Antibody variants against a DUF2470 domain-containing protein

How does an antibody hold a surface where charges, histidines and oily side chains lie side by side? Burying a charge costs it its water, while hydrophobic groups need a cover of matching shape. That is the problem posed by this largely helical site on a DUF2470 domain-containing protein from an unclassified Picosynechococcus.

Here is the target, possibly one domain of the full protein: MSEIITSAVSDRICNHMNKDHGDAVLLYAKHFGQCHRAEAAKMLSLDETGMALEVTDTTGTEAVRIPFPKTLANAKEAHTVLVEMMQAAQGNPT

And here is the starting antibody Fv: VH: EVQLVQSGAEVKKPGESLKISCKGSGYSSDDYSFGWVRQMPGKGLEWMGIIDPDFSTIRYSPSFQGQVTISADKSITTAYLQWSSLKASDTAMYYCARLDDNWDGRSLHWGQGTLVTVSS VL: DIVMTQTPLSSPVTLGQPASISCRSSQSLLDEYGDNNLYWLQQRPGQPPRLLIYEGSNRDSGVPDRFSGSGAGTDFTLKISRVEAEDVGVYYCMQDLQWPYTFGGGTKVEIK

A model of the two together, with the target as the first chain:
């Protein structure tokens, strides 16, 4: 089922990403969020235009918004974009 | 409907290599994480490892780290389990499993199993 | 590793009577979203495992309503309200809160 991104869909995606793909979430923070000193990151929510991360380093924790490269039509597109962003960050390390 | 079809039973000798496969199919093929579960004869279930081909992550249970290789080819939605040198103690049933990534709801799907017999 | 302990090891039951299987984890399986990361699986003789219950209490699609899961945190129960012949097999609990994912030792349900 490929539905619009509701709060319930957002929670489901965030839970999956945090549980199984924490390394990718950290990579998004470091690469796209410019949080170069980040030691951990957690996805708090997402919508059609971007995701909100909680980013932790030695100085504390802050919220960071990372825009998607396009407006998402549905949950399936969120998966595609998250995979593409992870691949882009791995190919262009900073 | 999600289906996991595993390669056929194998009879091998100690020291031989082996690569078995698990091909996934269904309506949400982009959201697969594949895992391998061992069931020794008359015993329970144990996770060996899990791979997510889209995020390029592989995790091994500690007792299997360095003992097997898990890989995937996402272009054909297929996961692999591989031994470089089989032992008699590798005789077991090997199940492929798919853990849902929350796009089709929460589910856990199982392949039919691949029996591997390693004997002299 | 999270240790999963099942009781009983064997549960012979009369056809049409209830069965109850217990699973205890060495630490809470409740995550920060309020979900219990606990599955119940059925393995019929000669068959692969089959998902029955996820998140401690939710039946998977196509699972008969005579199967119910309850409990939270560290203590979980699978109940079969009226055991049928096709319910013979081994039942496993499994956690996916943290890697490595782990199974209970299994409970064999059989008709006496």
């Amino acid at each position: 089922m490929s539905e619009i991104i509701t709060s319930a869909v957002s929670d489901r995606i965030c839970n999956h990403m945090n549980k199984d793909h924490g390394d990718a979430v950290l990579l998004y923070a470091k690469h796209f969020g410019q949080c170069h000193r980040a030691e951990a990151a957690k996805m708090l929510s997402l919508d059609e235009t971007g995701m909100a991360l909680e980013v932790t380093d030695t100085t504390g924790t802050e919220a960071v918004r990372i825009p998607f490269p396009k407006t998402l039509a549905n949950a399936k597109e969120a998966h595609t974009v998250l995979v593409e962003m992870m691949q882009a960050a791995q190919g262009n390390p900073t | 409907e999600v289906q996991l079809v595993q390669s056929g039973a194998e009879v091998k000798k100690p020291g031989e290599s082996l690569k078995i496969s698990c091909k996934g199919s269904g309506y949400s093929s982009d959201d697969y994480s594949f895992g391998w579960v061992r069931q020794m004869p008359g015993k329970g279930l144990e996770w060996m490892g899990i791979i997510d081909p889209d995020f390029s992550t592989i995790r091994y249970s500690p007792s299997f780290q360095g003992q097997v290789t898990i890989s995937a080819d996402k272009s054909i939605t297929t996961a692999y389990l591989q031994w470089s040198s089989l032992k008699a103690s590798d005789t077991a049933m090997y199940y492929c499993a798919r853990l849902d990534d929350n796009w089709d709801g929460r589910s856990l799907h199982w392949g039919q199993g691949t029996l591997v017999t390693v004997s002299s | 590793d999270i240790v999963m302990t099942q009781t009983p090891l064997s549960s012979p039951v009369t056809l049409g009577q209830p069965a109850s299987i217990s699973c205890r984890s060495s630490q809470s399986l409740l995550d920060e979203y309020g979900d219990n990361n606990l599955y119940w699986l059925q393995q019929r003789p000669g068959q692969p495992p089959r998902l029955l219950i996820y998140e401690g209490s939710n039946r998977d699609s196509g699972v008969p309503d005579r199967f119910s899961g309850s409990g939270a945190g560290t203590d979980f129960t699978l109940k079969i309200s009226r055991v049928e012949a096709e319910d013979v097999g081994v039942y496993y609990c499994m956690q996916d809160l943290q890697w490595p994912y782990t199974f209970g030792g299994g409970t064999k349900v059989e008709i006496k």

All the structures and binding outcomes we discuss come from computation, and none from measurement. Binder residues are marked VH or VL and numbered sequentially along each chain. We compare each variant with the working design, the best one so far.

1. We begin with VH D30T/D52I. In CDR-H1, Asp30 forms a salt bridge with target Lys76 and a backbone hydrogen bond to His79; in CDR-H2, Asp52 hydrogen-bonds to target His21. The pair is predicted to destabilize the complex. No reliable pose emerges, so lost polar pairing is only a plausible explanation.

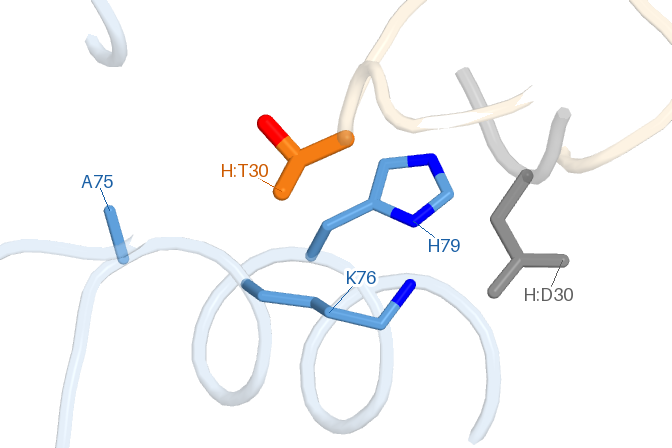
VH D30T overlaid on the earlier pose near target Lys76 and His79, with the old side chain gray, the new one orange and target residues blue. Dashes in these pictures mark polar contacts in a single prediction; only those that persist from model to model count as bonds in the text.

2. Next comes VH D30A/F55Y with VL E32D. VH Asp30 and VL Glu32 pair with target Lys76 and Lys42, respectively, while VH Phe55, in CDR-H2, lies against target Met17, His21, Leu82, Val83 and Met86. The prediction is strong destabilization. The binder cannot be placed with confidence; a hydroxyl may be costly on that oily patch, but the mutations are not separated.

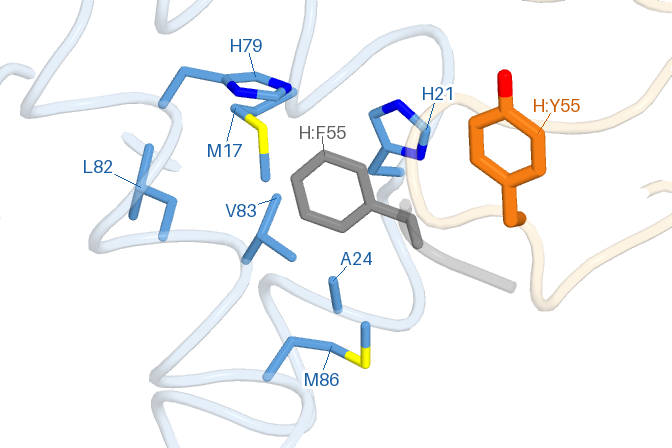
VH F55Y overlaid on the earlier pose among target Met17, His21, Leu82, Val83 and Met86.

3. Now take VH F55Y/R59H, which alters the same ring and the arginine paired with target Asp20. This is predicted to destabilize the complex greatly, again with no dependable pose. Histidine, shorter and mostly neutral, probably cannot maintain the salt bridge.

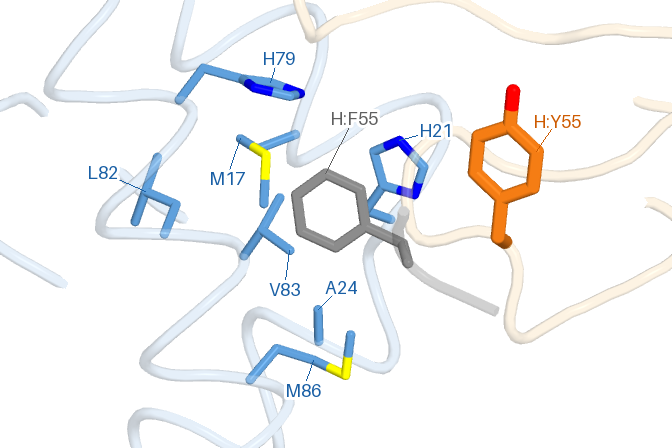
VH F55Y placed on the earlier pose beside target Met17, His21 and Val83.

4. Consider VH D31F with VL D35I. The first aspartate only grazes target His79, and the second, in CDR-L1, has no lasting partner. Together the mutations are predicted to stabilize the complex, and both enter the working design. VH Phe31 nestles against target Ile13, His16, His79 and Leu82, while VL Ile35 brushes Arg12 and Asn15. Trading little-used charges for nonpolar contact may explain the gain.

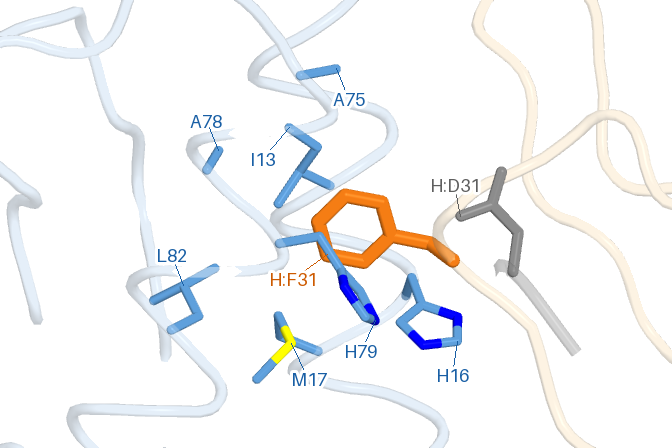
VH D31F near target Ile13, His16, His79 and Leu82, with the old binder overlaid on the new pose.

5. In the CDR3 loops, we have VH D101G with VL L97V. VH Asp101 touches and hydrogen-bonds to target His16, though it sits near the like-charged Asp20; VL Leu97 skims target Lys19. The complex is predicted to be destabilized. Glycine barely reaches target Arg12, and valine has no steady contact. The His16 interaction may be worth the nearby repulsion.

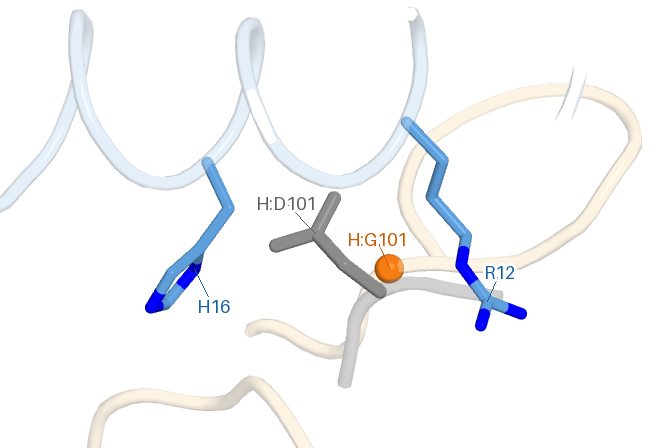
VH D101G with target Arg12 and His16.

6. VH D54G/N102D replaces an aspartate hydrogen-bonded to target His79 and an asparagine whose backbone bonds to target Arg12. This variant is predicted to destabilize the complex. Only glancing contacts remain, with target Val83 and Arg12, suggesting that the missing hydrogen bonds contribute.

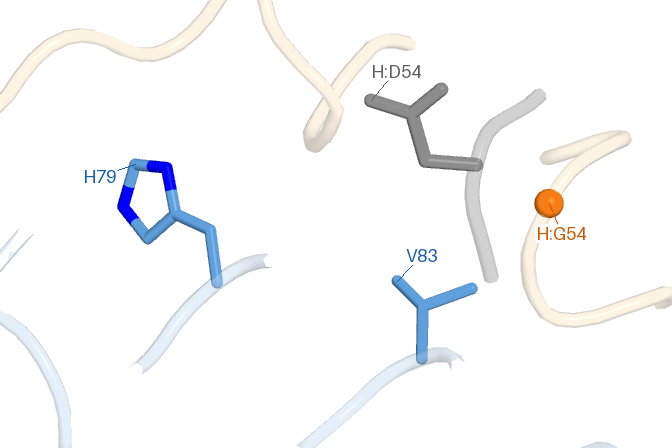
VH D54G beside target His79 and Val83.

7. What about VH F55Q/W103N with VL N37Q? VH Phe55 covers the oily patch, VH Trp103 meets target Glu3, Val9 and Arg12, and VL Asn37 hydrogen-bonds to target Lys19. Destabilization is predicted. VH Asn103 bonds to Glu3 and VL Gln37 still holds Lys19, but VH Gln55 finds no steady partner. Lost hydrophobic packing is a likely cost.

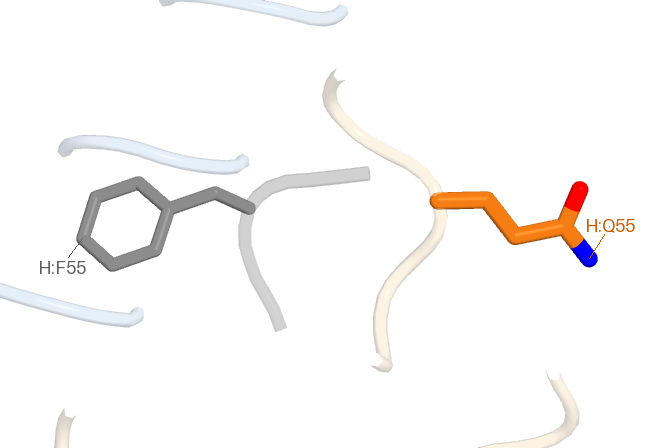
VH F55Q with the old binder overlaid on the new pose and no target residue near enough to draw.

8. VH F55Y/W103R changes those two aromatics, alongside VL D96E, where aspartate holds target Lys19 by a salt bridge and a backbone hydrogen bond. The combination is predicted to destabilize the complex. VH Tyr55 still covers the patch and VH Arg103 pairs with target Glu3, but VL Glu96 keeps only the backbone bond. So tyrosine can fit, and the penalty may lie partly elsewhere.

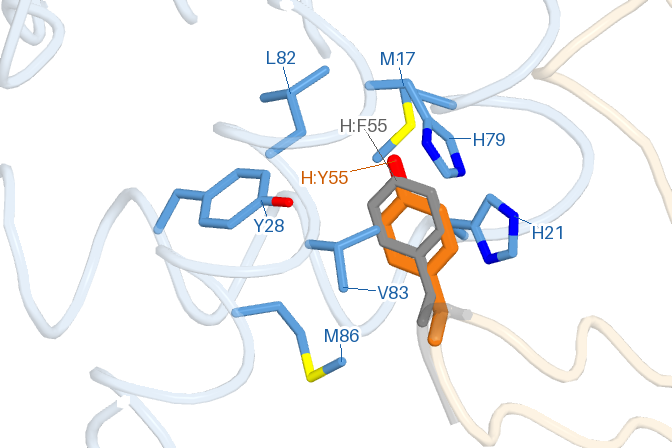
VH F55Y among target Met17, His21, Leu82, Val83 and Met86.

9. We turn to VH F31P/G105H. Phe31 rests on target Ile13, His16, His79 and Leu82, whereas Gly105, in CDR-H3, hardly meets target Arg12. These mutations are predicted to stabilize the complex, and we carry both forward. Proline retains only His79, and histidine just grazes Arg12, which does not explain the gain. Perhaps the loops settle differently: VH Asp54, Phe55 and Arg59 gain interactions with target Val83, Ala24 and Asp20, respectively.

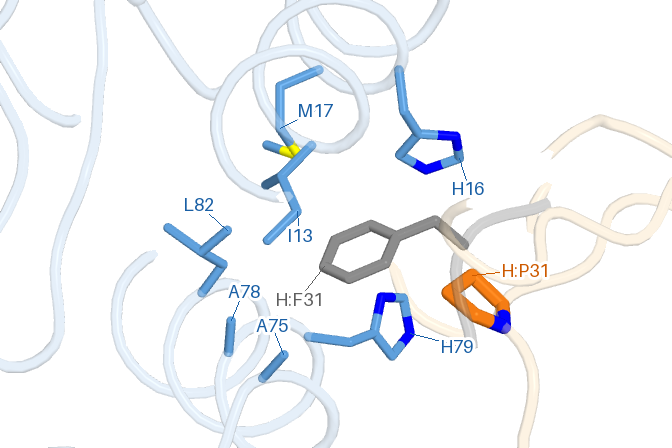
VH F31P with target Ile13, His16, His79 and Leu82.

10. VH F55L with VL D96N changes the ring on the oily patch and the charge facing target Lys19. Here a large destabilization is predicted, without a trustworthy pose. Leucine offers less surface and asparagine cannot form a salt bridge, so both contacts may suffer.

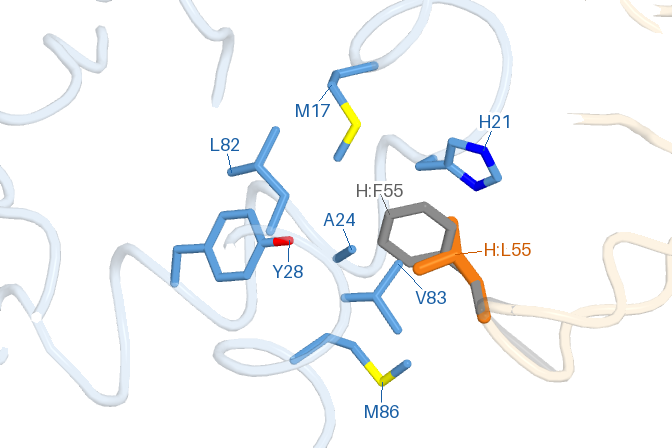
VH F55L overlaid on the earlier pose near target Met17, His21, Ala24 and Met86.

11. VL E32D/Y33V/I35M lies entirely in CDR-L1. Glu32 pairs with target Lys42, Tyr33 leans on target Asp11 and Asn15, and Ile35 contacts target Arg12. The set is predicted to stabilize the complex and joins the working design. Aspartate and valine keep their predecessors' partners, while methionine has no steady one. Smaller side chains at VL 32 and 33 may improve the seating, as VH Trp103 gains contact with target His79.

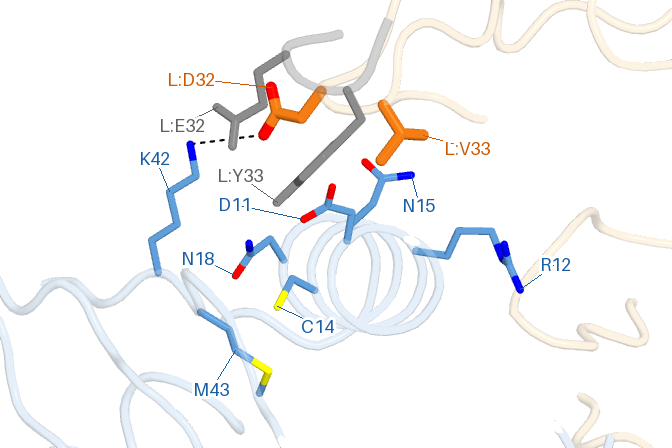
VL E32D/Y33V with target Asp11, Asn15 and Lys42.

12. Now we try VH P31F/H105G with VL M35I. Of the outgoing residues, only proline has a steady contact, with target His79. Restoring these earlier side chains is predicted to destabilize the complex. VH Phe31 recovers its broad packing, while glycine and isoleucine brush target Arg12. But the pose shifts, and VH Asp54, Phe55 and Trp103 lose target Val83, Ala24 and His16, respectively, possibly outweighing that recovery.

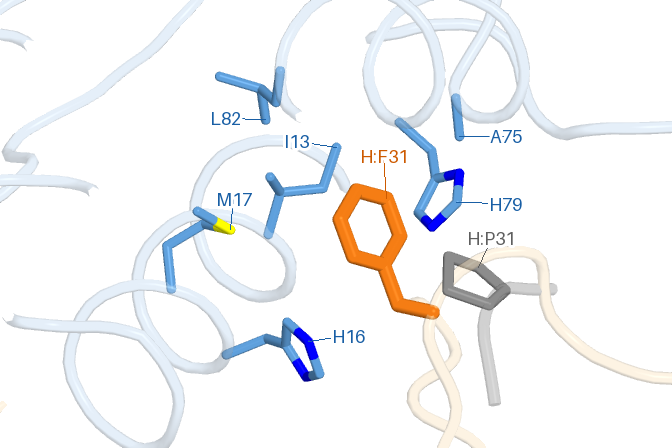
VH P31F near target Ile13, His16 and His79, with the old binder overlaid on the new pose.

13. In VH H105G with VL D32E, the outgoing histidine has no regular partner and the aspartate pairs with target Lys42. The predicted effect is destabilizing. Glutamate keeps that bridge and glycine stays out of steady contact, so the local picture explains little. The cause may be indirect: VH Asp104 loses its bridge to target Arg12, although VL Asp96 gains one to Lys19.

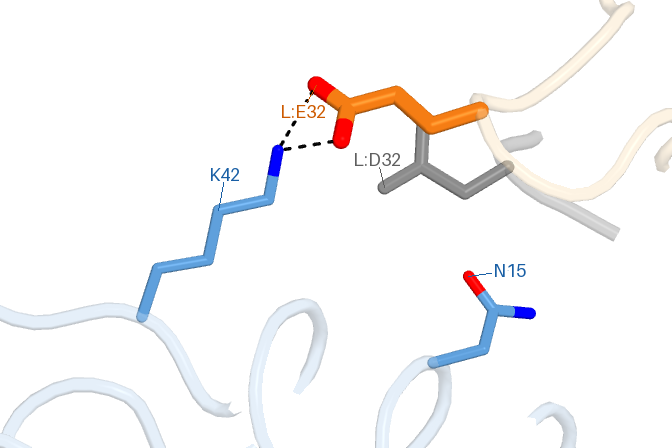
VL D32E beside target Asn15 and Lys42.

14. Next is VH F55L/T57I/N102D. Phe55 occupies the oily patch, Thr57 skirts target His21 and Met86, and Asn102 now touches target Met1. This is predicted to destabilize the complex severely. The pose is uncertain, but a more hydrophobic neighbor apparently does not make up for the other changes.

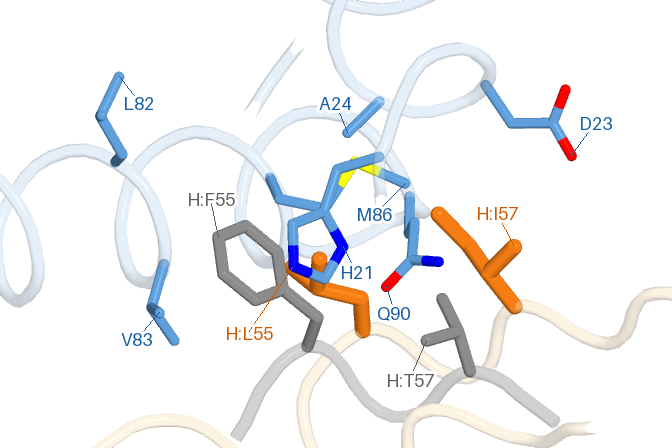
VH F55L/T57I with target His21, Ala24, Val83 and Met86.

15. VH P31F with VL M35I replaces the proline on target His79 and the unengaged methionine, this time retaining VH His105. The pair is predicted to destabilize the complex. Phenylalanine packs broadly and isoleucine grazes target Arg12 and Asn15, yet the pose shifts with the losses described for variant 12. Those losses therefore do not require removing His105; the bulky ring may be displacing neighboring loops.

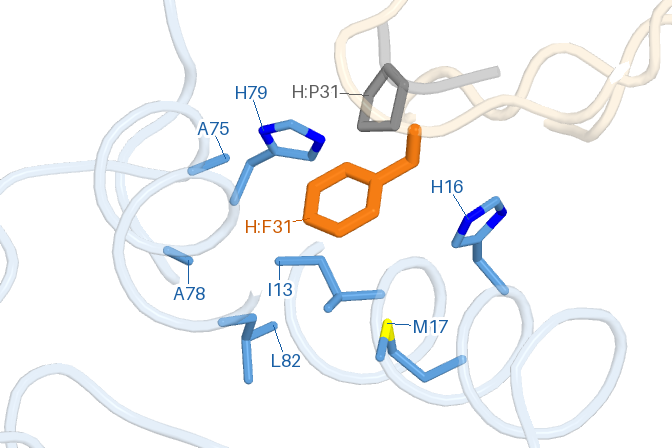
VH P31F among target Ile13, His16, His79 and Leu82, with the old binder placed on the new pose.

16. With VH S29Q/F55M, we change a serine at the edge of target Lys76 and the ring on the oily patch. Strong destabilization is predicted. Glutamine stays as peripheral as serine, while methionine retains target His21, Val83 and Met86 but loses Met17, Ala24 and Leu82. A flexible chain seems a poor substitute for a flat ring.

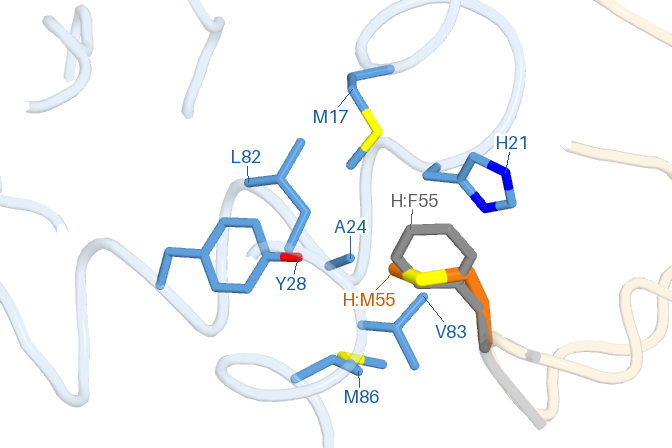
VH F55M with target Met17, His21, Ala24, Leu82, Val83 and Met86.

17. Consider VH D101F/N102D with VL V33Y. VH Asp101 bonds to target His16, VH Asn102 touches Met1, and VL Val33 meets Asp11 and Asn15. The variant is predicted to destabilize the complex sharply. Tyrosine adds hydrogen bonds to target Asn18 and the Met43 backbone, phenylalanine touches His16 without bonding, and the new aspartate grazes Arg12. The pose shifts, taking VH Trp103 off target His16 and His79 and breaking the bridge from VH Asp104 to Arg12, which probably outweighs the added bonds.

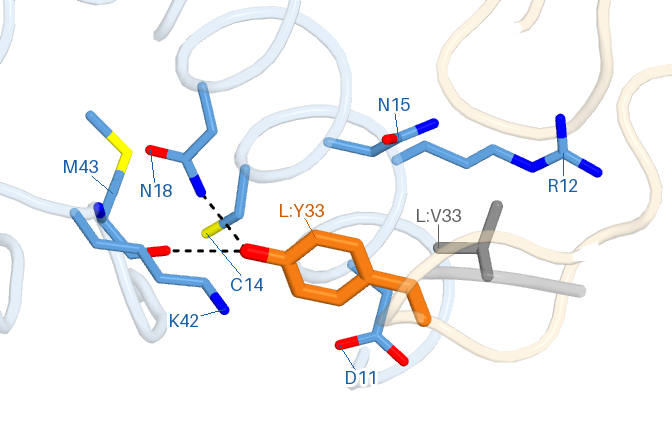
VL V33Y with target Asp11, Cys14, Asn15, Asn18 and Met43.

The best design overall is variant 11: VH: EVQLVQSGAEVKKPGESLKISCKGSGYSSDPYSFGWVRQMPGKGLEWMGIIDPDFSTIRYSPSFQGQVTISADKSITTAYLQWSSLKASDTAMYYCARLDDNWDHRSLHWGQGTLVTVSS VL: DIVMTQTPLSSPVTLGQPASISCRSSQSLLDDVGMNNLYWLQQRPGQPPRLLIYEGSNRDSGVPDRFSGSGAGTDFTLKISRVEAEDVGVYYCMQDLQWPYTFGGGTKVEIK

Relative to the start, it carries VH D31P/G105H and VL E32D/Y33V/D35M. Together these are predicted to stabilize the complex greatly, though confidence in the modelled interface is moderate.

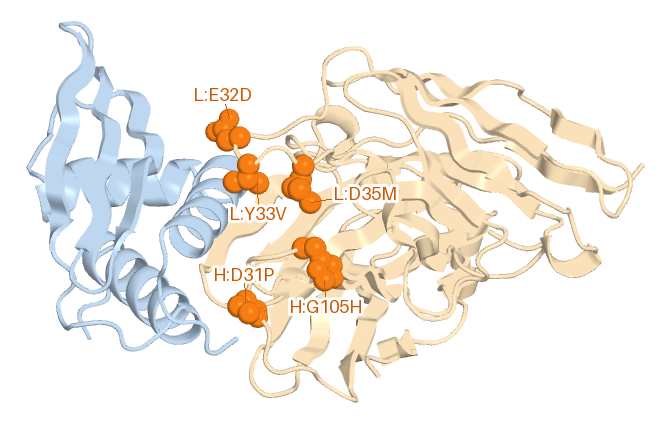
The whole final complex, with the target pale blue, the binder pale orange and side chains that differ from the start as orange spheres.

So what does this target want? The predictions favor an aromatic center: VH Phe55 on the patch around target Met17, Leu82, Val83 and Met86, and VH Trp103 against target Ile13, His16 and His79. Around it they favor matched polar partners. VH Asp52 and Asp101 bond to target His21 and His16, VH Asp54 lies against His79, and VH Asp104 and Arg106 pair with Arg12 and Asp20. VL Asp31 and Asp32 answer target Lys19 and Lys42.

Compact residues are favored at VH 31 and VL 33, in the company of VH His105 and VL Met35, whose roles the contacts leave unexplained. The predictions argue against stripping the polar contacts, adding bulk that shifts the pose, or replacing VH Phe55: every variant lacking that phenylalanine fares worse. Because the mutations always come in groups, these preferences describe combinations more securely than any single side chain.